User: The target is a transposase IS200-like domain-containing protein from Bacteroidota.

Target sequence: MKLQDGDLFHVYNRGNNSQKIFFERANYLYFLRKVGSELIPFADILCYCLMPNHFHFLLRPKNGVDEEYHPLSFAIGNLISSYSQAMNRRYHRSGSFFQQGTKAKLLTKDGYYAYTCFQYIHWNPVAARIVQELHQWPYSSYCDYAGLRNGKLPSKEWAFRLLDVTSDPAQFIEDSEGFRDWSFDLSRIY

Starting binder: MIDLEFDPDDFKDMDDFVEYLKKKLYEHYGVKSDDDMDDDIRQDYLMDMLYYVMLYGLKKKKKEQ

The two are predicted to dock like this:
């Protein structure tokens, strides 16, 4: 996938054979720190969710200088490789943690498709039945939008500007709950 | 991604639309059942399903204003 500044991408990967890539709280937090140091220089993160065996980001690339090779592509690769190496050392393992080739899907239809992706990403933990409520999963950006956390990782202003995401936390919670009662079976992904 | 045009008035309710949408998505992704989907197709299918369900609901509300 060719990354370009200002476009919106659904970026995701999963563990080999759907194996867990995050085993404990420290792993999630370490990964998020690496995301902050490695991805933020080259992307605005509109939302994210780290699941036990996969991750999702909605990214807006920035600071590109090469039409053929965006530095974000290298940054994603470096994040994956450095995380795998750290986990291999910590748990005395070898080999790759992640499937070959992180996926980046361009969200081109309109703001509604990107908004759908935004909601899909936040609903992952409830759909997987890991938690019963969105706010109970600490490793997604939901709580930053819901006014329950003030993390710096999500670029909330870009979500407000480019997507139909309200800046009012109470309304955000209510809007998000509209996705719970649809007859769509998200559990099939997990 | 599927590019689907529809008139919400052609459908009795959301369940009717979902059945139509499911058929169109199966044709688009070249599958006969949910069990035929690999992980990438399944994710794209579910994203398309969610998007068009939302779009149907929005178009229905706009016409009933």
């Amino acid at each position: 996938m060719k990354l370009q500044d200002g476009d919106l991408f659904h970026v995701y990967n999963r563990g080999n054979n759907s194996q867990k890539i995050f085993f404990e709280r420290a792993n999630y937090l370490y990964f998020l720190r690496k995301v902050g140091s490695e991805l933020i220089p080259f992307a605005d993160i509109l939302c994210y969710c780290l699941m036990p065996n996969h991750f999702h980001f909605l990214l807006r690339p920035k600071n590109g200088v090469d039409e053929e090779y965006h530095p974000l592509s290298f940054a994603i690769g470096n994040l994956i490789s450095s995380y795998s190496q750290a986990m291999n050392r910590r748990y005395h393992r070898s080999g790759s943690f992640f499937q070959q080739g992180t996926k980046a899907k361009l969200l081109t239809k309109d703001g509604y498709y990107a908004y759908t992706c935004f909601q899909y990403i936040h609903w992952n933990p409830v759909a997987a039945r890991i938690v019963q409520e969105l706010h109970q999963w600490p490793y997604s950006s939901y709580c930053d939008y819901a006014g329950l956390r003030n993390g710096k990782l999500p670029s909330k202003e870009w979500a407000f500007r480019l997507l139909d995401v309200t800046s009012d936390p109470a309304q955000f919670i209510e809007d998000s709950e509209g996705f719970r009662d649809w007859s769509f079976d998200l559990s099939r992904i997990y | 991604m599927i590019d689907l045009e529809f008139d919400p008035d052609d459908f009795k309710d959301m369940d009717d639309f979902v059945e139509y949408l499911k058929k169109k998505l199966y044709e688009h992704y070249g599958v006969k059942s949910d069990d035929d989907m690999d992980d990438d197709i399944r994710q794209d299918y579910l994203m398309d399903m969610l998007y068009y369900v939302m779009l149907y609901g929005l178009k229905k509300k706009k016409k009933e204003q």

Advisor: None of these binders has been made or assayed; all structures and binding effects are predictions.

User: What do the binder edits Asp3Met and Asp39Leu do?

Advisor: Asp3 and Asp39 form salt bridges with target Lys109 and Arg14, respectively. Predicted binding is essentially unchanged, so the starting design remains the incumbent. Met3 finds no lasting partner, while Leu39 rests against target Arg14, perhaps offsetting the lost charge pairs.

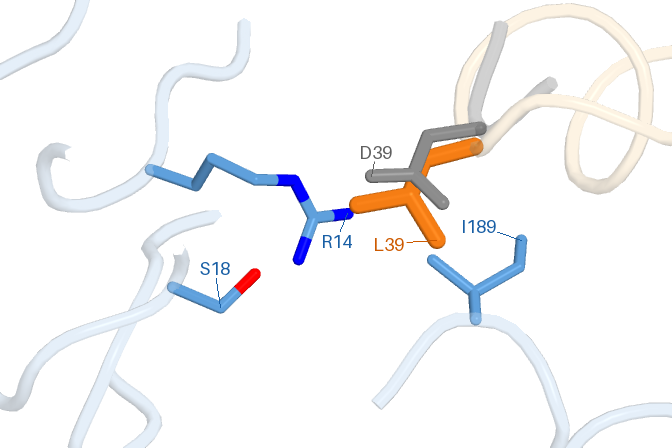
Asp39Leu near target Arg14, with the old side chain gray, the new one orange and target residues blue. Here and below, any dashes link polar atoms that lie close in one sampled model; the text follows the consensus of the predictions, so the two can differ.

User: What about Gln43Glu?

Advisor: Gln43, in the binder's second helix, lies against target His10, Tyr12 and Tyr120. The edit is predicted to improve binding and is kept. Glu43 retains Tyr12, hydrogen-bonds to Tyr120 and forms a salt bridge with target Arg14, suggesting that this site suits a negative charge.

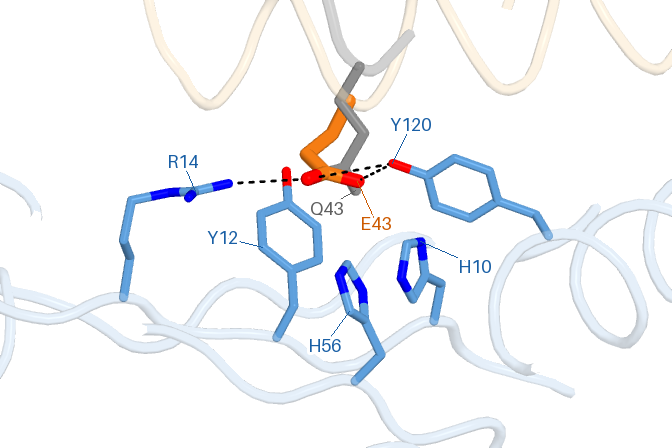
Gln43Glu among target His10, Tyr12, Arg14 and Tyr120.

User: And Met14Arg with Leu46Ile?

Advisor: Met14, in the first helix, contacts target Trp182; Leu46, in the second, meets target Tyr120, Leu186 and Ile189. This mutant scores above the incumbent and replaces it. Ile46 keeps the same partners, and binder Arg14 only grazes target Asp181 and Trp182. Better shape or charge matching could contribute, but neither edit is isolated.

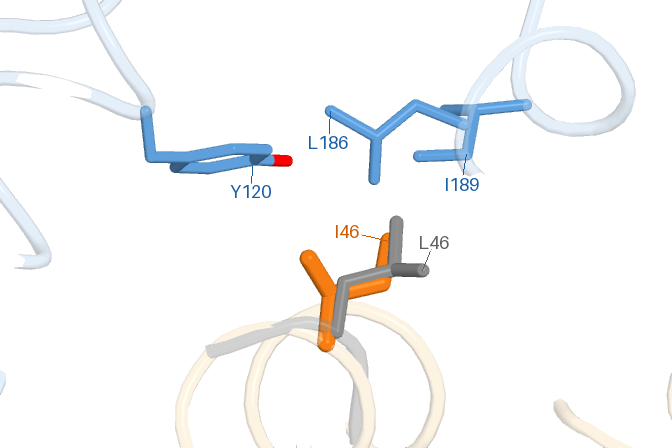
Leu46Ile beside target Tyr120, Leu186 and Ile189.

User: How do Met37Leu and Leu58Tyr fare?

Advisor: Loop residue Met37 has no stable target contact, while Leu58, late in the second helix, leans on target Tyr112. The pair is expected to reduce affinity and is dropped. Neither new residue engages the target, so losing the leucine's packing is the likely cost.

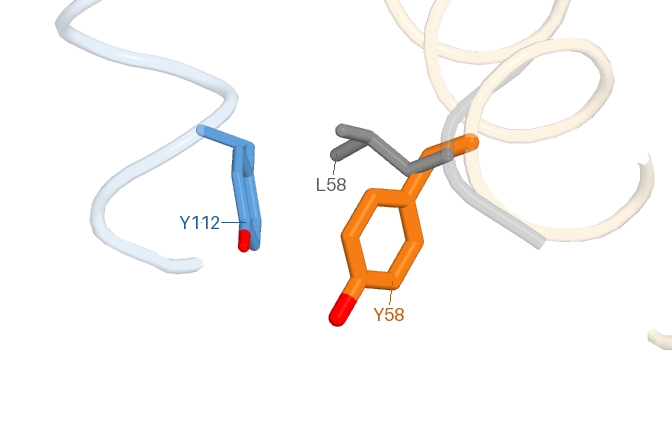
Leu58Tyr near target Tyr112.

User: What happens with Asp15Gln, Glu43Gln, Ile46Leu and Leu58Tyr?

Advisor: Asp15 has no regular partner; the others contact target Tyr12, Tyr120, Leu186, Ile189 and Tyr112. The mutant is predicted to bind far more weakly. Gln43 keeps the hydrogen bond to Tyr120, but Leu46 loses that ring, Tyr58 leaves Tyr112, and binder Asp40 loses its salt bridge to target Lys105. These losses probably add up.

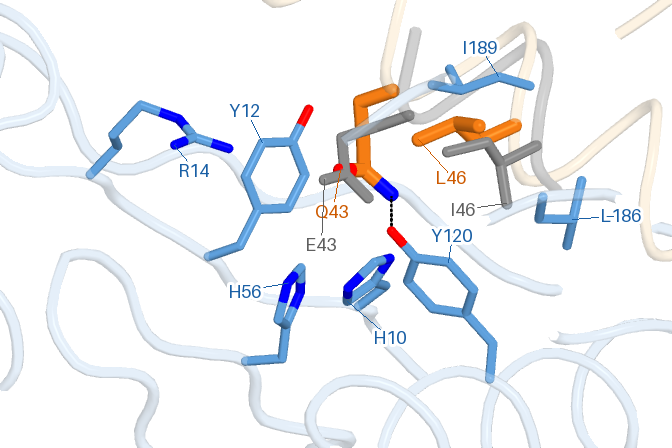
Glu43Gln and Ile46Leu with target Tyr12, Tyr120, Leu186 and Ile189.

User: And Asp15Glu?

Advisor: Asp15, in the first helix, makes no lasting target contact. The mutant scores level with the incumbent, which stays. Glu15 is equally unengaged and carries the same charge.

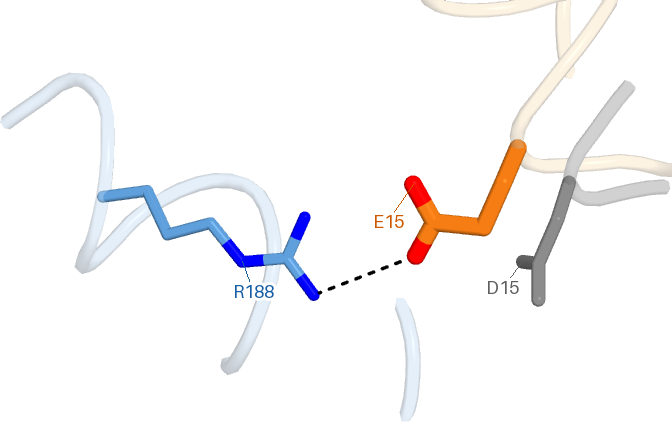
Asp15Glu, shown with target Arg188.

User: What does Leu58Tyr do alone?

Advisor: Leu58 sits against target Tyr112. The edit is predicted to impair binding. Tyr58 only brushes that ring, suggesting that a bulky, rigid aromatic fits here less well than leucine.

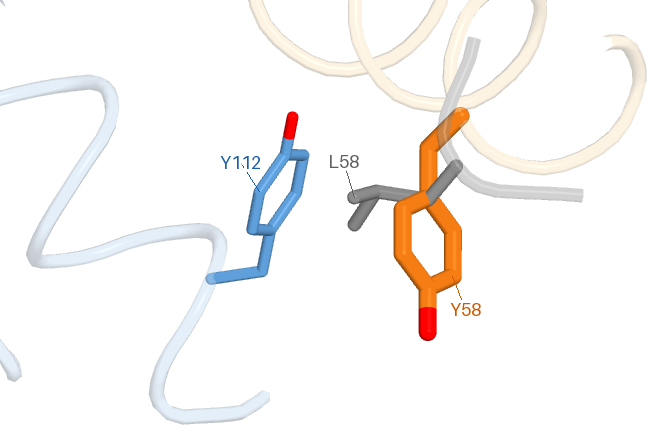
Leu58Tyr alongside target Tyr112.

User: What if Ile2Leu accompanies Leu58Tyr?

Advisor: Ile2 makes a backbone hydrogen bond to target Lys109, and Leu58 contacts target Tyr112. Together the edits score below the incumbent. The hydrogen bond disappears and Tyr58 again hardly reaches its neighbor; the tyrosine alone could explain the result.

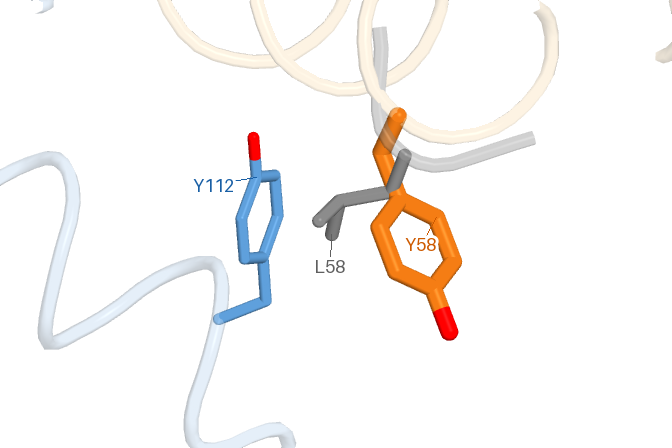
Leu58Tyr and target Tyr112 in close-up.

User: How about Asp35Gly and Tyr52Ala?

Advisor: Loop residue Asp35 has no persistent partner, and Tyr52 only skims target Lys109. Expected affinity is about the same, and neither edit is kept. Neither replacement engages the target, consistent with both positions being peripheral.

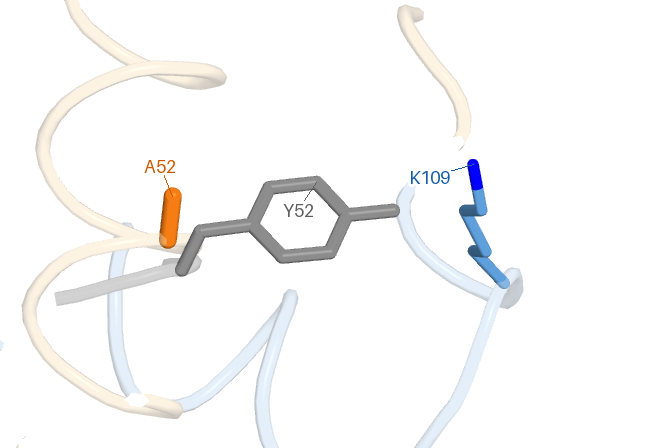
Tyr52Ala near target Lys109.

User: What about Asp40Pro, Met47Arg, Asp48Phe and Tyr52Leu?

Advisor: All lie in the second helix. Asp40 engages target Tyr12, Lys103 and Lys105, while Met47 nestles among target Tyr113, Thr116, Cys117 and Tyr120. Asp48 and Tyr52 make only glancing contacts. The mutant is predicted to bind worse. Pro40 retains only Lys103, Phe48 meets Tyr113, and Leu52 has no partner. Arg47 hydrogen-bonds to target His10 and Tyr113 but brings positive charge close to Lys105. That repulsion and the loss of Asp40's polar bonds are plausible causes.

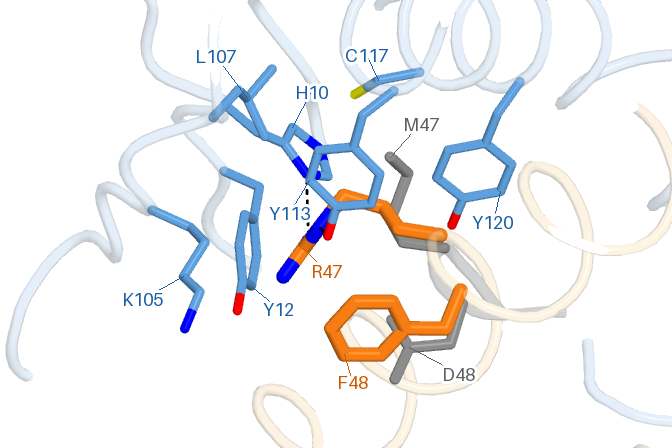
Met47Arg and Asp48Phe among target His10, Lys105, Tyr113 and Cys117.

User: And Met47Phe alone?

Advisor: Met47 occupies the patch formed by target Tyr113, Thr116, Cys117 and Tyr120. The edit is expected to reduce affinity sharply. Phe47 trades Thr116 for target His10 and Lys105, while binder Asp40 loses its bonds to target Tyr12 and Lys105 and pairs with Lys103. The rigid ring probably cannot follow methionine's shape and disturbs the adjacent polar network.

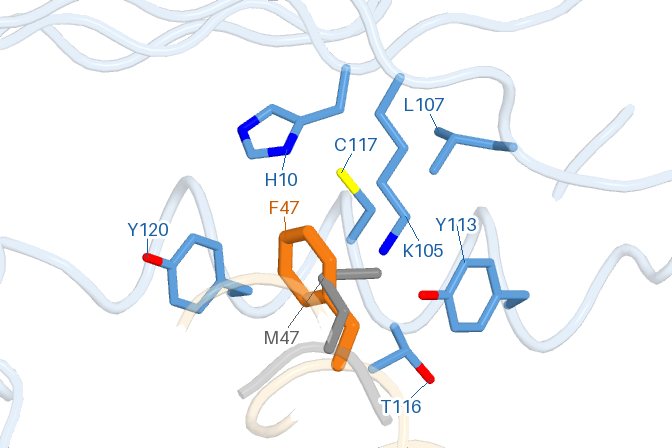
Met47Phe with target His10, Lys105, Tyr113, Thr116 and Tyr120.

User: What does Ile2Leu do by itself?

Advisor: Ile2, in the binder's opening loop, hydrogen-bonds to target Lys109. Predicted binding holds steady, and the incumbent stays. Leu2 preserves this backbone bond, which presumably depends little on the side chain.

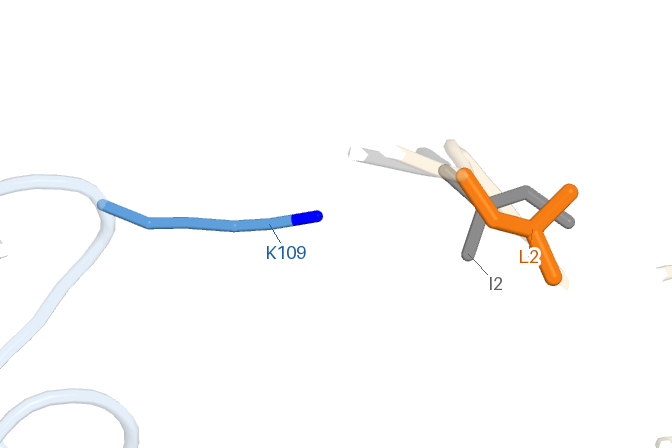
Ile2Leu beside target Lys109.

User: How do Asp15Glu, Glu43Gln, Ile46Leu and Lys59Met fare?

Advisor: Asp15 and Lys59 lack stable target contacts, while Glu43 and Ile46 both touch target Tyr120. This combination scores below the incumbent. Glu15 and Met59 remain unengaged, Gln43 keeps the hydrogen bond without the charge, and Leu46 loses Tyr120. The two reversions are the likeliest cause.

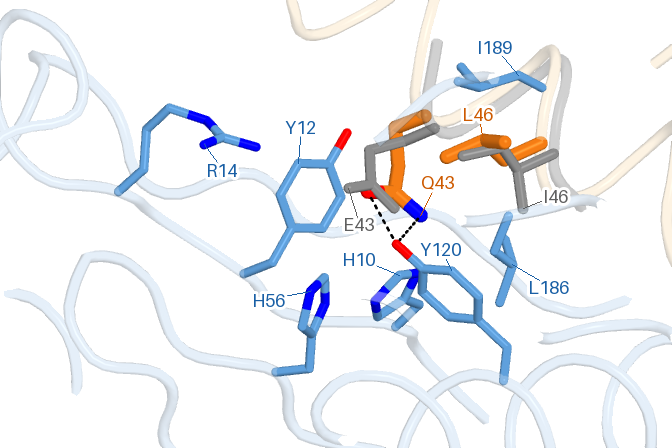
Glu43Gln and Ile46Leu near target His10, Tyr12, Tyr120 and Ile189.

User: And Glu43Ala?

Advisor: Glu43 lies against target Tyr12 and Tyr120, hydrogen-bonding to the latter. The mutant is predicted to bind much worse. Ala43 retains only Tyr12, so the glutamate's reach and polar tip both appear valuable.

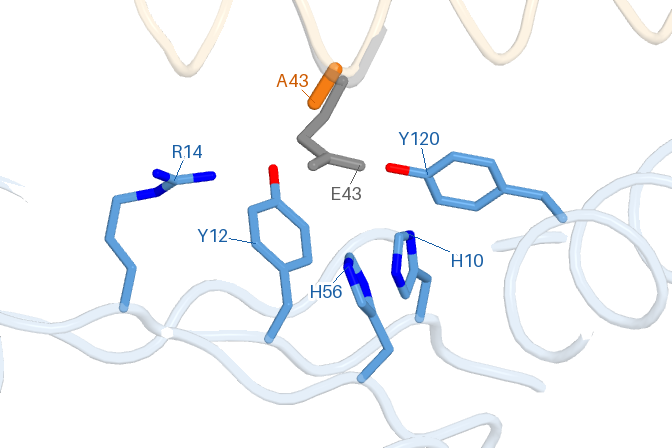
Glu43Ala among target Tyr12, Arg14 and Tyr120.

User: What about the binder edits Arg14Pro, Asp40Glu, Arg42Lys and Leu50Phe?

Advisor: Binder Arg14 grazes target Asp181 and Trp182, and Asp40 engages target Tyr12, Lys103 and Lys105. Arg42 touches target Ile189, and Leu50 meets target Thr116, Tyr120 and Trp182. The set is predicted to impair binding. Phe50 adds target Gln119 and Phe179, but Pro14 and Lys42 lack partners, and Glu40 loses the Tyr12 hydrogen bond. Proline may also strain the first helix, though no single edit can be blamed.

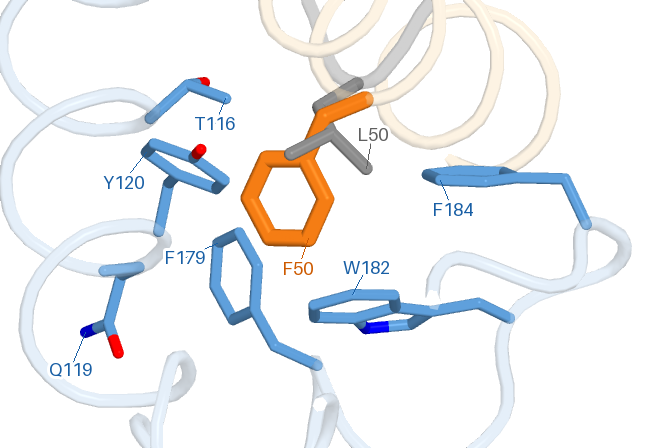
Leu50Phe with target Thr116, Gln119, Tyr120, Phe179 and Trp182.

User: What happens with Ile2Leu, Glu19Lys, Val53Lys and Leu55Met?

Advisor: Ile2 bonds to target Lys109, and Glu19 has no stable partner. In the second helix, Val53 and Leu55 lightly brush target Trp182 and Tyr112, respectively. The mutant is predicted to bind more tightly and becomes the incumbent. Lys53 forms a salt bridge with target Asp185 and Met55 settles against Tyr112, while Leu2 and Lys19 make no lasting contact. The new charge pair and packing may explain the gain, though their shares are unknown.

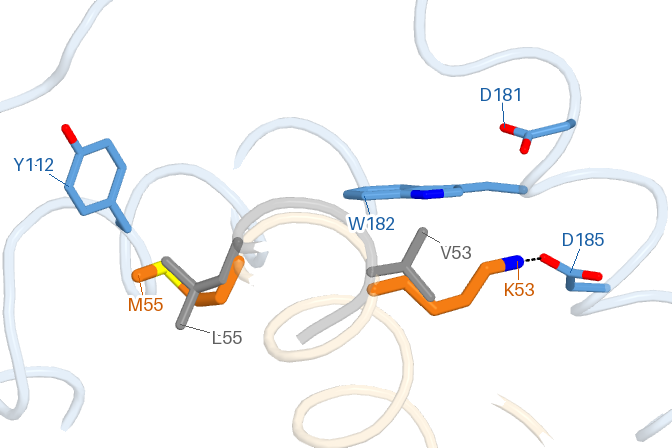
Val53Lys and Leu55Met near target Tyr112, Trp182 and Asp185.

User: Which design is best overall?

Advisor: This incumbent, which is predicted to bind far better than the start and has a confidently modelled interface. It carries Ile2Leu, Met14Arg, Glu19Lys, Gln43Glu, Leu46Ile, Val53Lys and Leu55Met.

Final binder: MLDLEFDPDDFKDRDDFVKYLKKKLYEHYGVKSDDDMDDDIREDYIMDMLYYKMMYGLKKKKKEQ

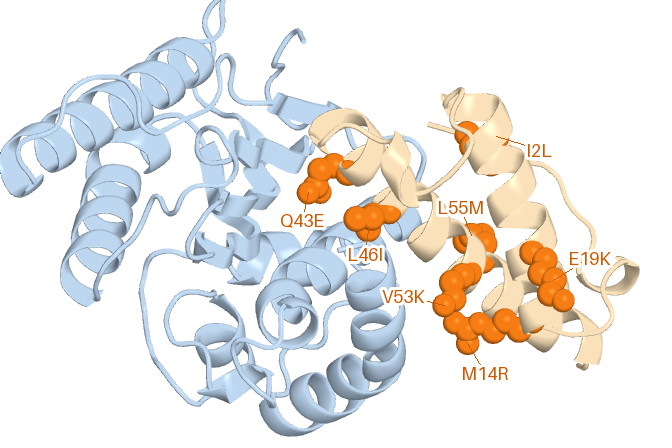
The final complex, with the target pale blue, the binder pale orange and side chains that differ from the start as orange spheres.

User: What does this target want from a binder?

Advisor: The predictions favor a helix with an acidic start followed by a hydrophobic face. Binder Glu43 reaches target Tyr12, Arg14 and Tyr120, while binder Asp40 and Asp44 pair with target Lys105. Further along, they favor flexible Met47 against target Tyr113 and Cys117, and aliphatic Leu58 against target Tyr112, with binder Leu50, Tyr51 and Met54 packing in between.

Other features have support only from combined edits: branched Ile46 against target Tyr120, Met55 against target Tyr112, and positive binder residues at 14 and 53 facing target Asp181 and Asp185.

The predictions argue against alanine or a lost charge at binder position 43, phenylalanine at 47 and tyrosine at 58. Less certainly, they also disfavor arginine at 47 and proline at helical positions 14 and 40.